User: The target is a phage ABA sandwich domain-containing protein from Bacillus.

Target sequence: MKSSEVNKLIASTVLGYEVTEHFIVREGRRSGIPTYNNNLAHAWKVVEKMKDDYGFNFELSADSDHYLGYRCRFQLNEVNFSTTDEDPASAICIAALQAIKELRK

Starting nanobody, numbered sequentially along its chain: QVQLVESGGGLVQPGGRLRLSCAASGFTDFISAMQWYRQSPGTERELVAAIGLSLGRTDYGDSVKGRFTISRDNAKTTVYLEMNSLKPEDTATYYCSARRFSQLYWGRGTQVTVSS

Structure prediction before any mutation:
């Protein structure tokens, strides 16, 4: 899945925005889609949404041997999803998408 | 789901060189890292080299630092292990591994034998 597709899915399915091919649409106005998956400040909005609005437990840890990178885990009830990426923003976004997908089954 | 096929193993003299390849196929989206491990009979698998597919950071086992180089192709579905200054102690089955999400996938391995 391309990086731009991940960011559109984050904006729409996790954050709840109306999203077109290139824009978030709010009150008839368009803005660019943030790069949630390679900017940690943007990814932190995803963490806050998952914690505060969905109620997920959140865990982010660094691999001490340096080859696994960062592991992000979201857990709520039976949903328990984690992923590892050398970019922590990517780990957050991918884990959030999979956790929301499982939650909505 | 993810299939990994190693190639490039063989018999080589001490001081020689080999290049291993590992091609990933199947569900290769969201692969975040690929690695080479090795194992000799009666031992546990040990990490040889790892490369991250997002940023390209690398890591190496202590015994191969400076002699082995891991790299990847532009499509990020094939990784290579360039092995230089080979020693008899490098004799092992070399396994490719890929991490997709939090799960590891393994290849069948390729034999490298270093002997005079």
């Amino acid at each position: 899945m391309k990086s731009s597709e991940v960011n559109k899915l984050i904006a729409s399915t996790v954050l709840g925005y109306e999203v077109t091919e290139h824009f978030i649409v709010r009150e008839g106005r368009r803005s660019g889609i943030p790069t949630y998956n390679n900017n940690l400040a943007h990814a932190w909005k995803v963490v806050e949404k998952m914690k505060d609005d969905y109620g997920f437990n959140f865990e982010l840890s660094a691999d001490s041997d340096h080859y696994l990178g960062y592991r992000c885990r979201f857990q709520l009830n039976e949903v328990n999803f984690s992923t590892t990426d050398e970019d922590p923003a990517s780990a957050i976004c991918i884990a959030a998408l999979q956790a929301i997908k499982e939650l909505r089954k | 789901q993810v299939q990994l096929v190693e190639s490039g193993g063989g018999l080589v003299q001490p001081g020689g060189r080999l290049r291993l390849s590992c091609a990933a196929s199947g569900f290769t989206d969201f692969i975040s890292a690929m690695q080479w491990y090795r194992q000799s009979p009666g031992t546990e698998r040990e990490l040889v080299a790892a490369i991250g597919l997002s940023l390209g950071r690398t890591d190496y086992g202590d015994s191969v630092k400076g002699r082995f180089t891991i790299s990847r192709d532009n499509a990020k579905t094939t990784v290579y292990l360039e092995m230089n200054s080979l020693k008899p102690e490098d004799t092992a089955t070399y396994y490719c591994s890929a991490r997709r999400f939090s799960q590891l996938y393994w290849g069948r391995g390729t034999q490298v034998t270093v002997s005079s």

Reply: Every structure and binding outcome here is predicted from a model of the interface, not measured.

User: What happens when the nanobody's Arg57 goes to Leu and Arg99 to Trp?

Reply: The pair is predicted to be damaging. Originally, Arg57 in CDR2 hydrogen-bonds through its backbone to the target's Glu86, and Arg99 in CDR3 rests against the target's Thr84. The mutant has no reliable placement, so its contacts are unknown and the starting sequence remains the working design.

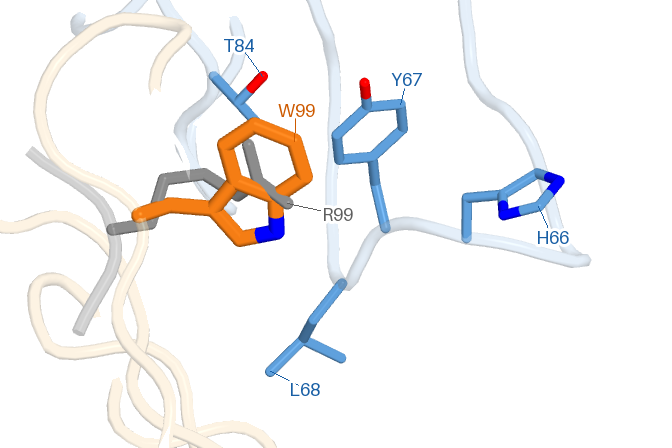
Arg99 to Trp near target Tyr67, Leu68 and Thr84, with the old side chain gray, the new one orange and the target's residues blue. Dashes in these pictures mark polar contacts in a single prediction; the text follows the consensus of the predictions, so the two can differ.

User: What about Leu55 to Phe with Phe101 to Leu?

Reply: This is expected to reduce affinity. Leu55 in CDR2 lies against the target's Glu86, while Phe101 in CDR3 contacts its Phe81, Thr83, Ile94 and Gln98. A smaller leucine may cover that patch less well, but the modelled binding position becomes uncertain and either mutation could be responsible.

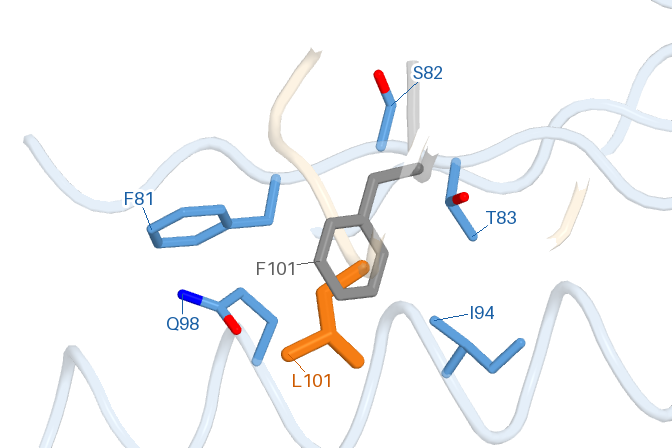
Phe101 to Leu beside target Phe81, Thr83, Ile94 and Gln98.

User: And Phe101 to Ile with Ser102 to Thr?

Reply: That gives a large predicted loss, with no dependable model of the complex. Before the change, Phe101 makes a backbone hydrogen bond with the target's Thr84, and Ser102 bonds to Ser82 and Thr83 on the same strand. Both replacements branch close to the backbone, which might crowd this fit.

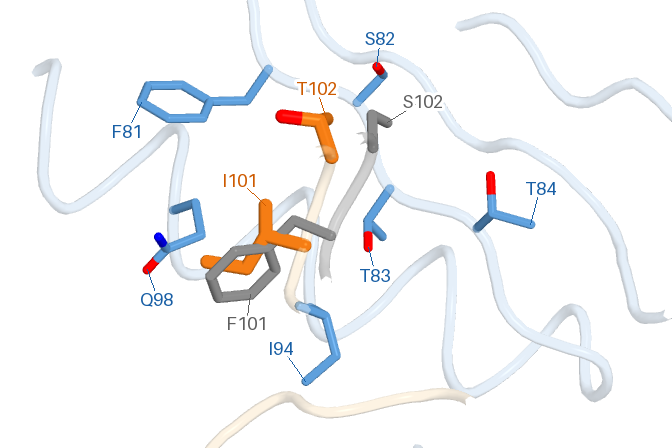
Phe101 to Ile and Ser102 to Thr along target Ser82, Thr83 and Thr84.

User: How do Arg99 to Leu and Ser102 to Asp fare?

Reply: They are predicted to be advantageous, and both enter the working design. Leu99 keeps arginine's contact with the target's Thr84. Where serine bonded to the target's Ser82 and Thr83, Asp102 forms a salt bridge with Arg71 and a hydrogen bond to Thr84. The charge pairing plausibly outweighs Phe101 losing its packing against target Thr83, though neither mutation is tested alone.

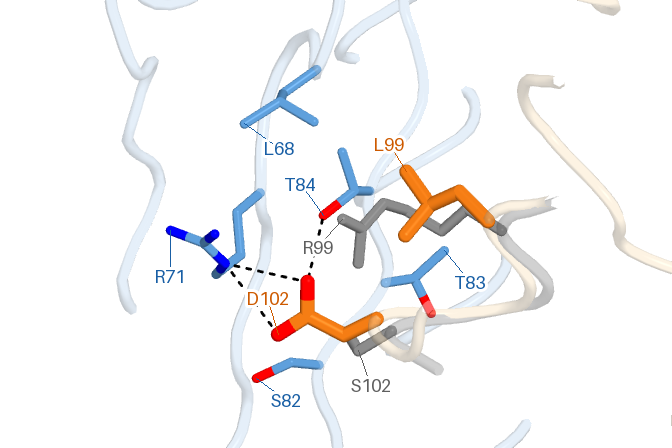
Ser102 to Asp and Arg99 to Leu with target Arg71, Ser82 and Thr84.

User: What does Ser54 to Ala do in CDR2?

Reply: It is expected to reduce affinity sharply. Serine hydrogen-bonds to the target's Asp85 and contacts Glu86, whereas the alanine variant cannot be placed with confidence. Losing the hydroxyl suggests that this position needs a polar group able to reach a partner.

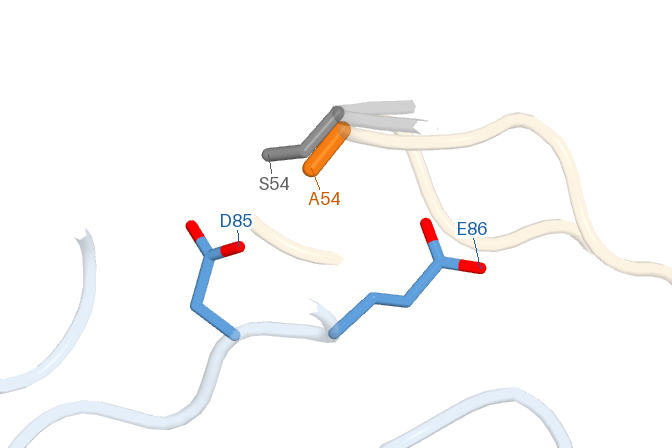
Ser54 to Ala beside target Asp85 and Glu86.

User: What about Gly52 to Tyr with Arg57 to Lys?

Reply: The predicted loss is large, and the binding arrangement is unresolved. Gly52 in CDR2 only grazes the target's Glu86, to which Arg57's backbone bonds. A tyrosine ring may lack room there, although the lysine could also contribute.

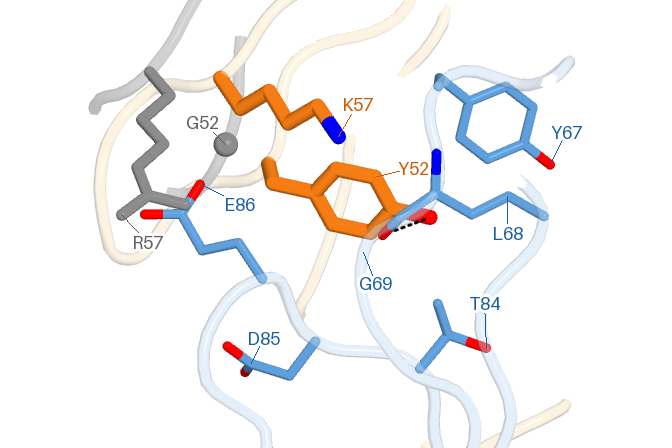
Gly52 to Tyr and Arg57 to Lys near target Tyr67, Asp85 and Glu86.

User: And Ala33 to Phe with Ser54 to Tyr?

Reply: Together they are predicted to be very damaging. Ala33 in CDR1 brushes the target's Tyr67, and Ser54 bonds to its Asp85. Rings replacing these small side chains could crowd the interface, but there is no trustworthy geometry to confirm it.

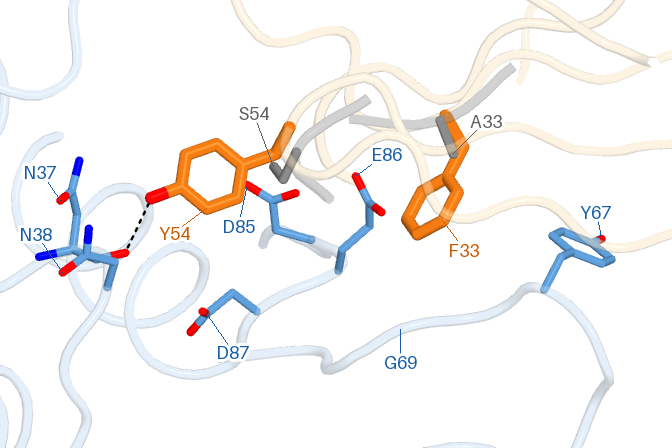
Ser54 to Tyr and Ala33 to Phe among target Tyr67, Asp85 and Glu86.

User: Does Gln103 to Arg in CDR3 change anything?

Reply: It is predicted to be tolerated, with essentially no change. Neither side chain makes lasting contact with the target, so the added charge has no evident partner. The nanobody's Leu53 loses a backbone hydrogen bond to target Glu86 at no apparent cost. Gln103 stays.

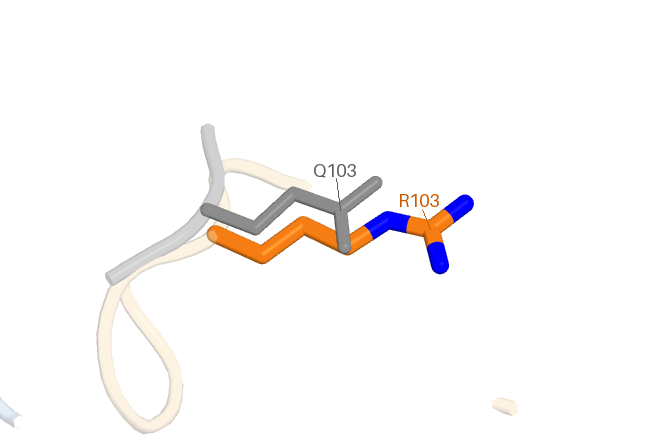
Gln103 to Arg, with no target residue close enough to draw.

User: What about Leu53 to Ile in CDR2?

Reply: This one is expected to reduce affinity. Leucine's backbone bond to the target's Glu86 gives way to a glancing contact, and Phe101 loses its backbone bond with target Thr84. Isoleucine's branching may shift the loop. That Glu86 bond disappeared harmlessly in the previous round, so it is probably not the whole explanation.

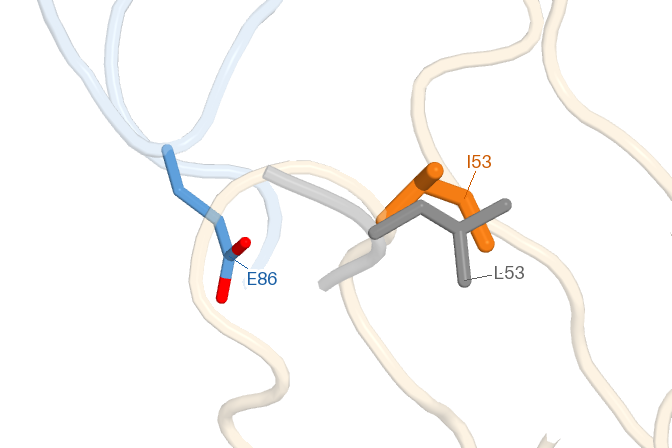
Leu53 to Ile next to target Glu86.

User: How does Ser54 to Lys fare?

Reply: It brings a large predicted gain and joins the working design. Lysine gives up serine's bond to the target's Asp85, keeps the backbone bond to Glu86, and reaches further: a salt bridge with Asp87 and hydrogen bonds to Asn38, Ser90 and the backbone of Asn37. Its flexible, positively charged side chain seems well suited to these oxygen-rich partners, which alanine could not engage.

The nanobody's Asp29, Phe30 and Ala33 also gain packing against target Met1, Leu97 and Tyr67, respectively, while Leu99 and Phe101 loosen their hold on target Thr84.

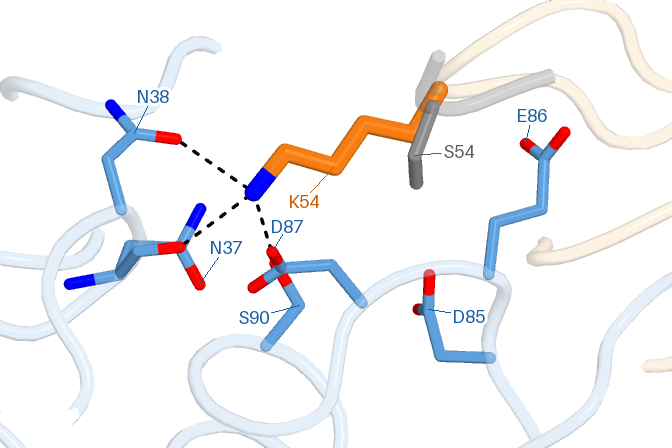
Ser54 to Lys among target Asn37, Asn38, Asp87 and Ser90.

User: And Phe30 to Tyr in CDR1?

Reply: Predicted affinity is about unchanged. Either ring lies against the target's hydrophobic Met1, Ile94 and Leu97, and the extra hydroxyl finds no hydrogen-bonding partner on the target. The working design keeps Phe30.

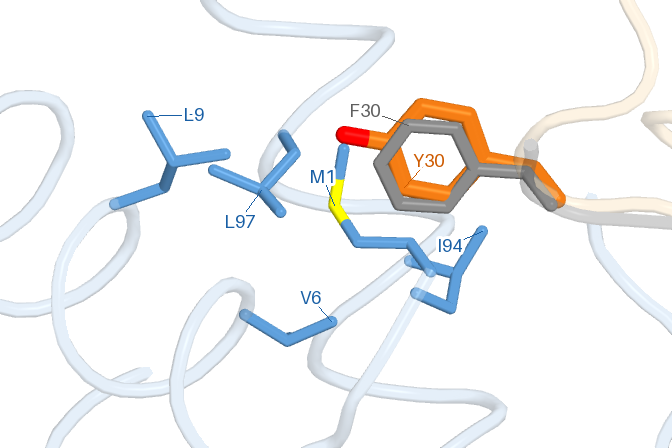
Phe30 to Tyr against target Met1, Ile94 and Leu97.

User: What happens with Ala33 to His and Gly56 to Pro?

Reply: Affinity is expected to fall steeply, and no convincing complex emerges. Ala33 sits against the target's Tyr67 and Leu68, where histidine may be too bulky. Gly56 in CDR2 bonds through its backbone to target Glu86, and proline lacks the amide hydrogen such a bond would normally use. Either could explain the result.

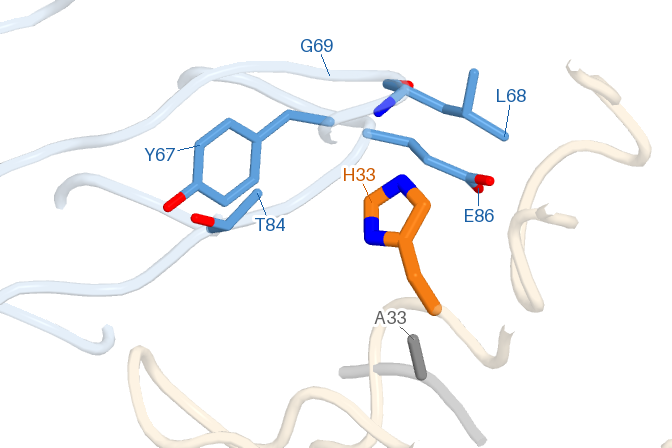
Ala33 to His near target Tyr67, Leu68 and Glu86.

User: What about Ile51 to Phe with Leu99 to Asn?

Reply: A large loss is predicted. Position 51 in CDR2 only skims the target's Tyr67 before and after, and position 99 stays peripheral, its light contacts moving from target Leu68 and Thr84 to Tyr67 and Leu68. Asp102 loses packing against target Thr84, but these small shifts do not explain so large an effect.

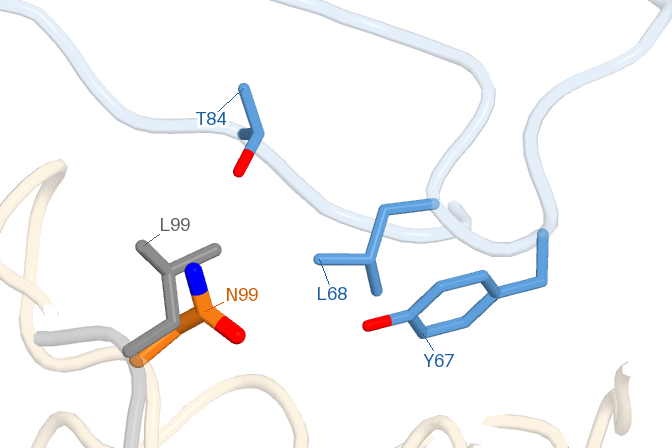
Leu99 to Asn near target Tyr67, Leu68 and Thr84.

User: And Arg57 to Phe?

Reply: It is predicted to be strongly damaging. In the working design, arginine lies against the target's Tyr67 and Glu86 and also hydrogen-bonds to the Glu86 backbone. Phenylalanine retains only the bond from its own backbone, suggesting that arginine's reach and polar tip matter. CDR3 gains some contacts, but Asp29, Phe30 and Ala33 lose the packing that arrived with Lys54.

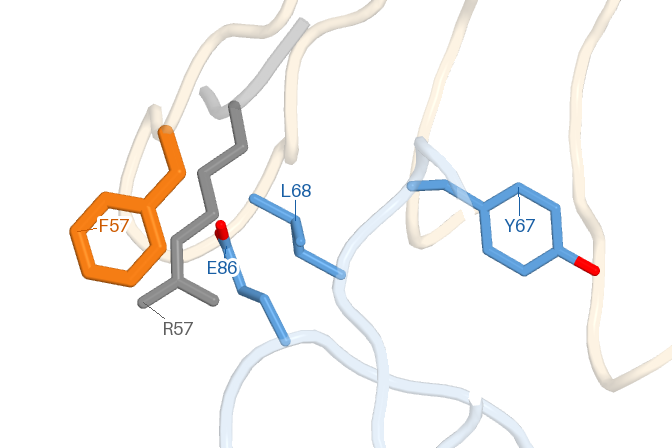
Arg57 to Phe beside target Tyr67 and Glu86.

User: How about Gly56 to Leu with Arg57 to Lys?

Reply: The pair is expected to reduce affinity greatly. Both positions keep their backbone bonds to the target's Glu86, but lysine reproduces none of arginine's other contacts, and the same CDR1 packing disappears. Positive charge alone may be insufficient at 57, or the loop may need glycine's flexibility at 56.

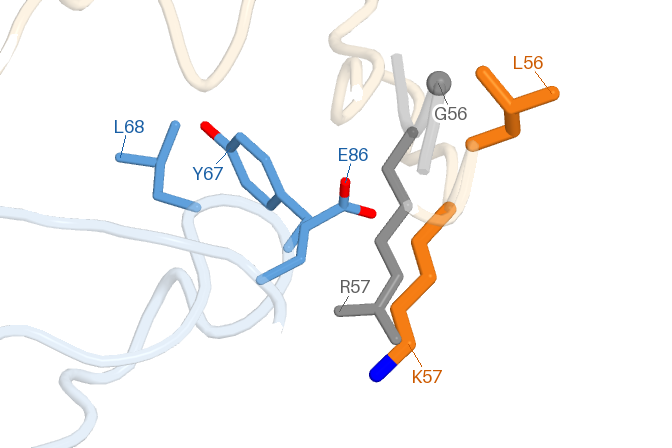
Arg57 to Lys and Gly56 to Leu near target Tyr67 and Glu86.

User: What does Ala50 to Val do in CDR2?

Reply: The result is a large predicted loss. Both residues contact the target's Tyr67, but valine's extra bulk may nudge the nanobody aside. Asp29, Phe30 and Ala33 lose packing, and new contacts with target Thr84, Asp85 and Glu86 apparently fail to compensate.

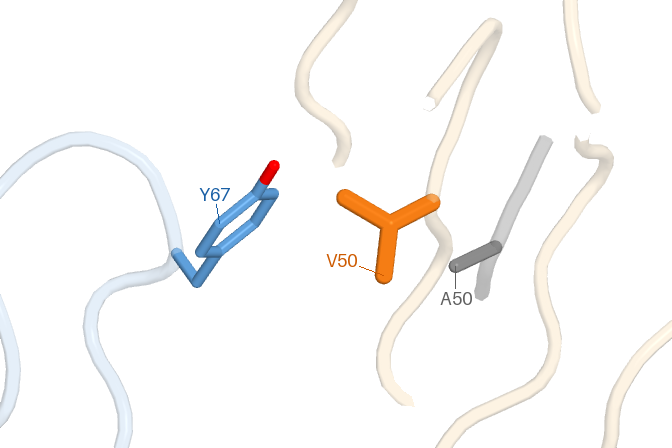
Ala50 to Val against target Tyr67.

User: And Leu99 to Tyr?

Reply: That is predicted to be damaging. Leucine only grazes the target's Leu68 and Thr84, while tyrosine presses against Tyr67 and Leu68. Meanwhile, Asp29, Phe30 and Ala33 lose contact with target Met1, Leu97 and Leu68, respectively, so the added local packing may cost a better overall fit.

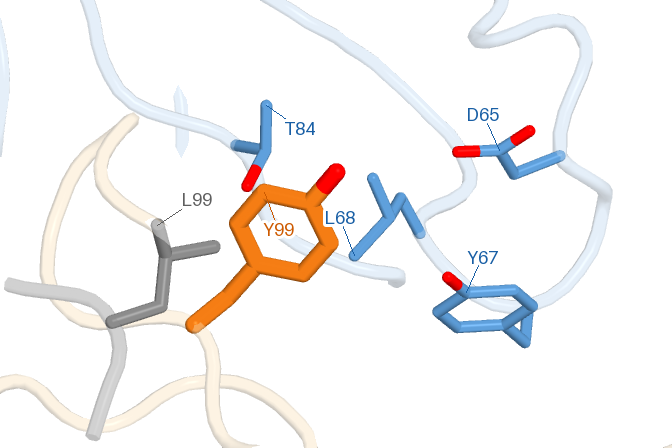
Leu99 to Tyr beside target Tyr67 and Leu68.

User: What about Gly56 to Tyr with Asp102 to Glu?

Reply: Expected affinity drops substantially. Tyr56 keeps the backbone bond to the target's Glu86. Glu102 preserves the salt bridge with target Arg71 and a bond to Thr84, but loses aspartate's bonds to Ser82 and the Thr84 backbone. The nanobody's Gln35 also loses its bond to target Tyr67. The shorter acid may fit the strand better, though replacing glycine could matter too.

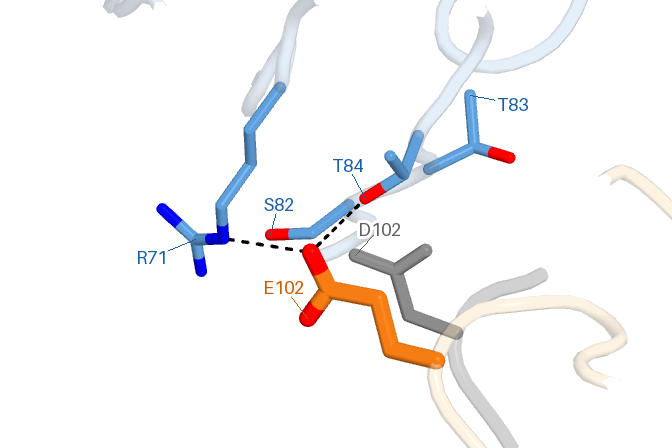
Asp102 to Glu with target Arg71, Ser82, Thr83 and Thr84.

User: And Ala33 to Gly with Leu55 to Phe?

Reply: This pair is expected to enhance affinity, and both are carried forward. Glycine eases away from the target's Tyr67 and Leu68, while Phe55 keeps leucine's Glu86 contacts and extends over Asp87. The nanobody's Ser32 and Gln35 gain packing against target Asp85 and Tyr67, respectively, as its Arg57 and Asp59 leave Tyr67. Extra room and broader coverage may both help, but their contributions cannot be separated.

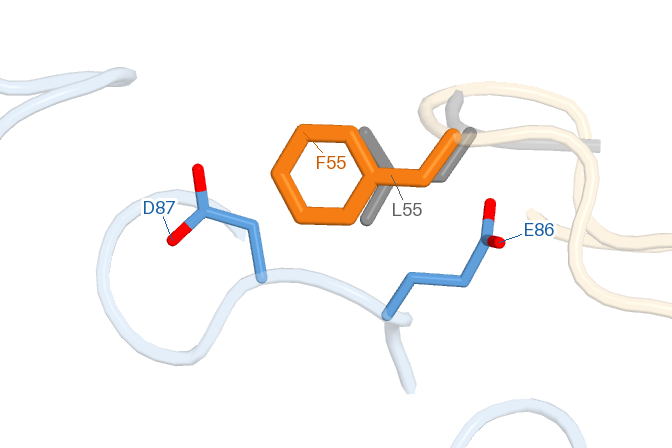
Leu55 to Phe over target Glu86 and Asp87.

User: Which design is best overall, and what does this target want?

Reply: The best carries Ala33 to Gly, Ser54 to Lys, Leu55 to Phe, Arg99 to Leu and Ser102 to Asp. Its interface is confidently modelled, with a large predicted gain over the start.

Final sequence: QVQLVESGGGLVQPGGRLRLSCAASGFTDFISGMQWYRQSPGTERELVAAIGLKFGRTDYGDSVKGRFTISRDNAKTTVYLEMNSLKPEDTATYYCSALRFDQLYWGRGTQVTVSS

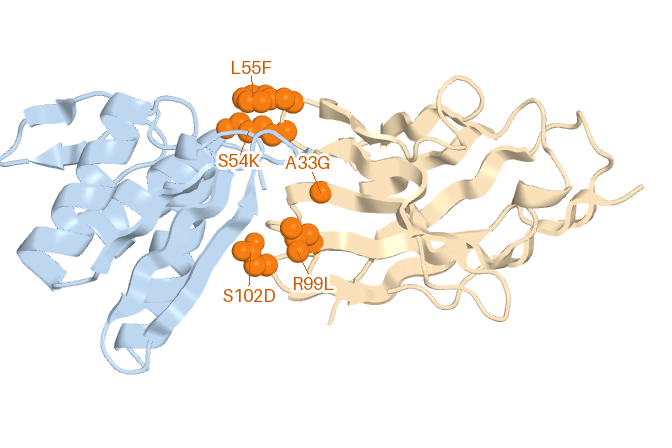
The final complex, with the target pale blue, the nanobody pale orange and side chains that differ from the start as orange spheres.

The predictions favor a CDR2 whose backbone, from 53 to 57, hydrogen-bonds to the target's Glu86, with Leu53, Phe55, Gly56 and Arg57 in place. The clearest preference is a long, positive side chain at 54, where lysine reaches target Asp87 and its polar neighbors. In CDR3, they favor a short acid at 102 for the target's Arg71 and its strand from Ser82 to Thr84. Aromatic rings at 30 and 101 cover the target's helix around Ile94, and small residues at 33 and 50 leave room for its Tyr67, which the nanobody's Gln35 hydrogen-bonds.

They disfavor valine at 50, isoleucine at 53, alanine at 54, phenylalanine at 57 and tyrosine at 99. Enlarging 33, 52 or 56 and replacing Phe101 also look risky, though that evidence comes only from paired mutations.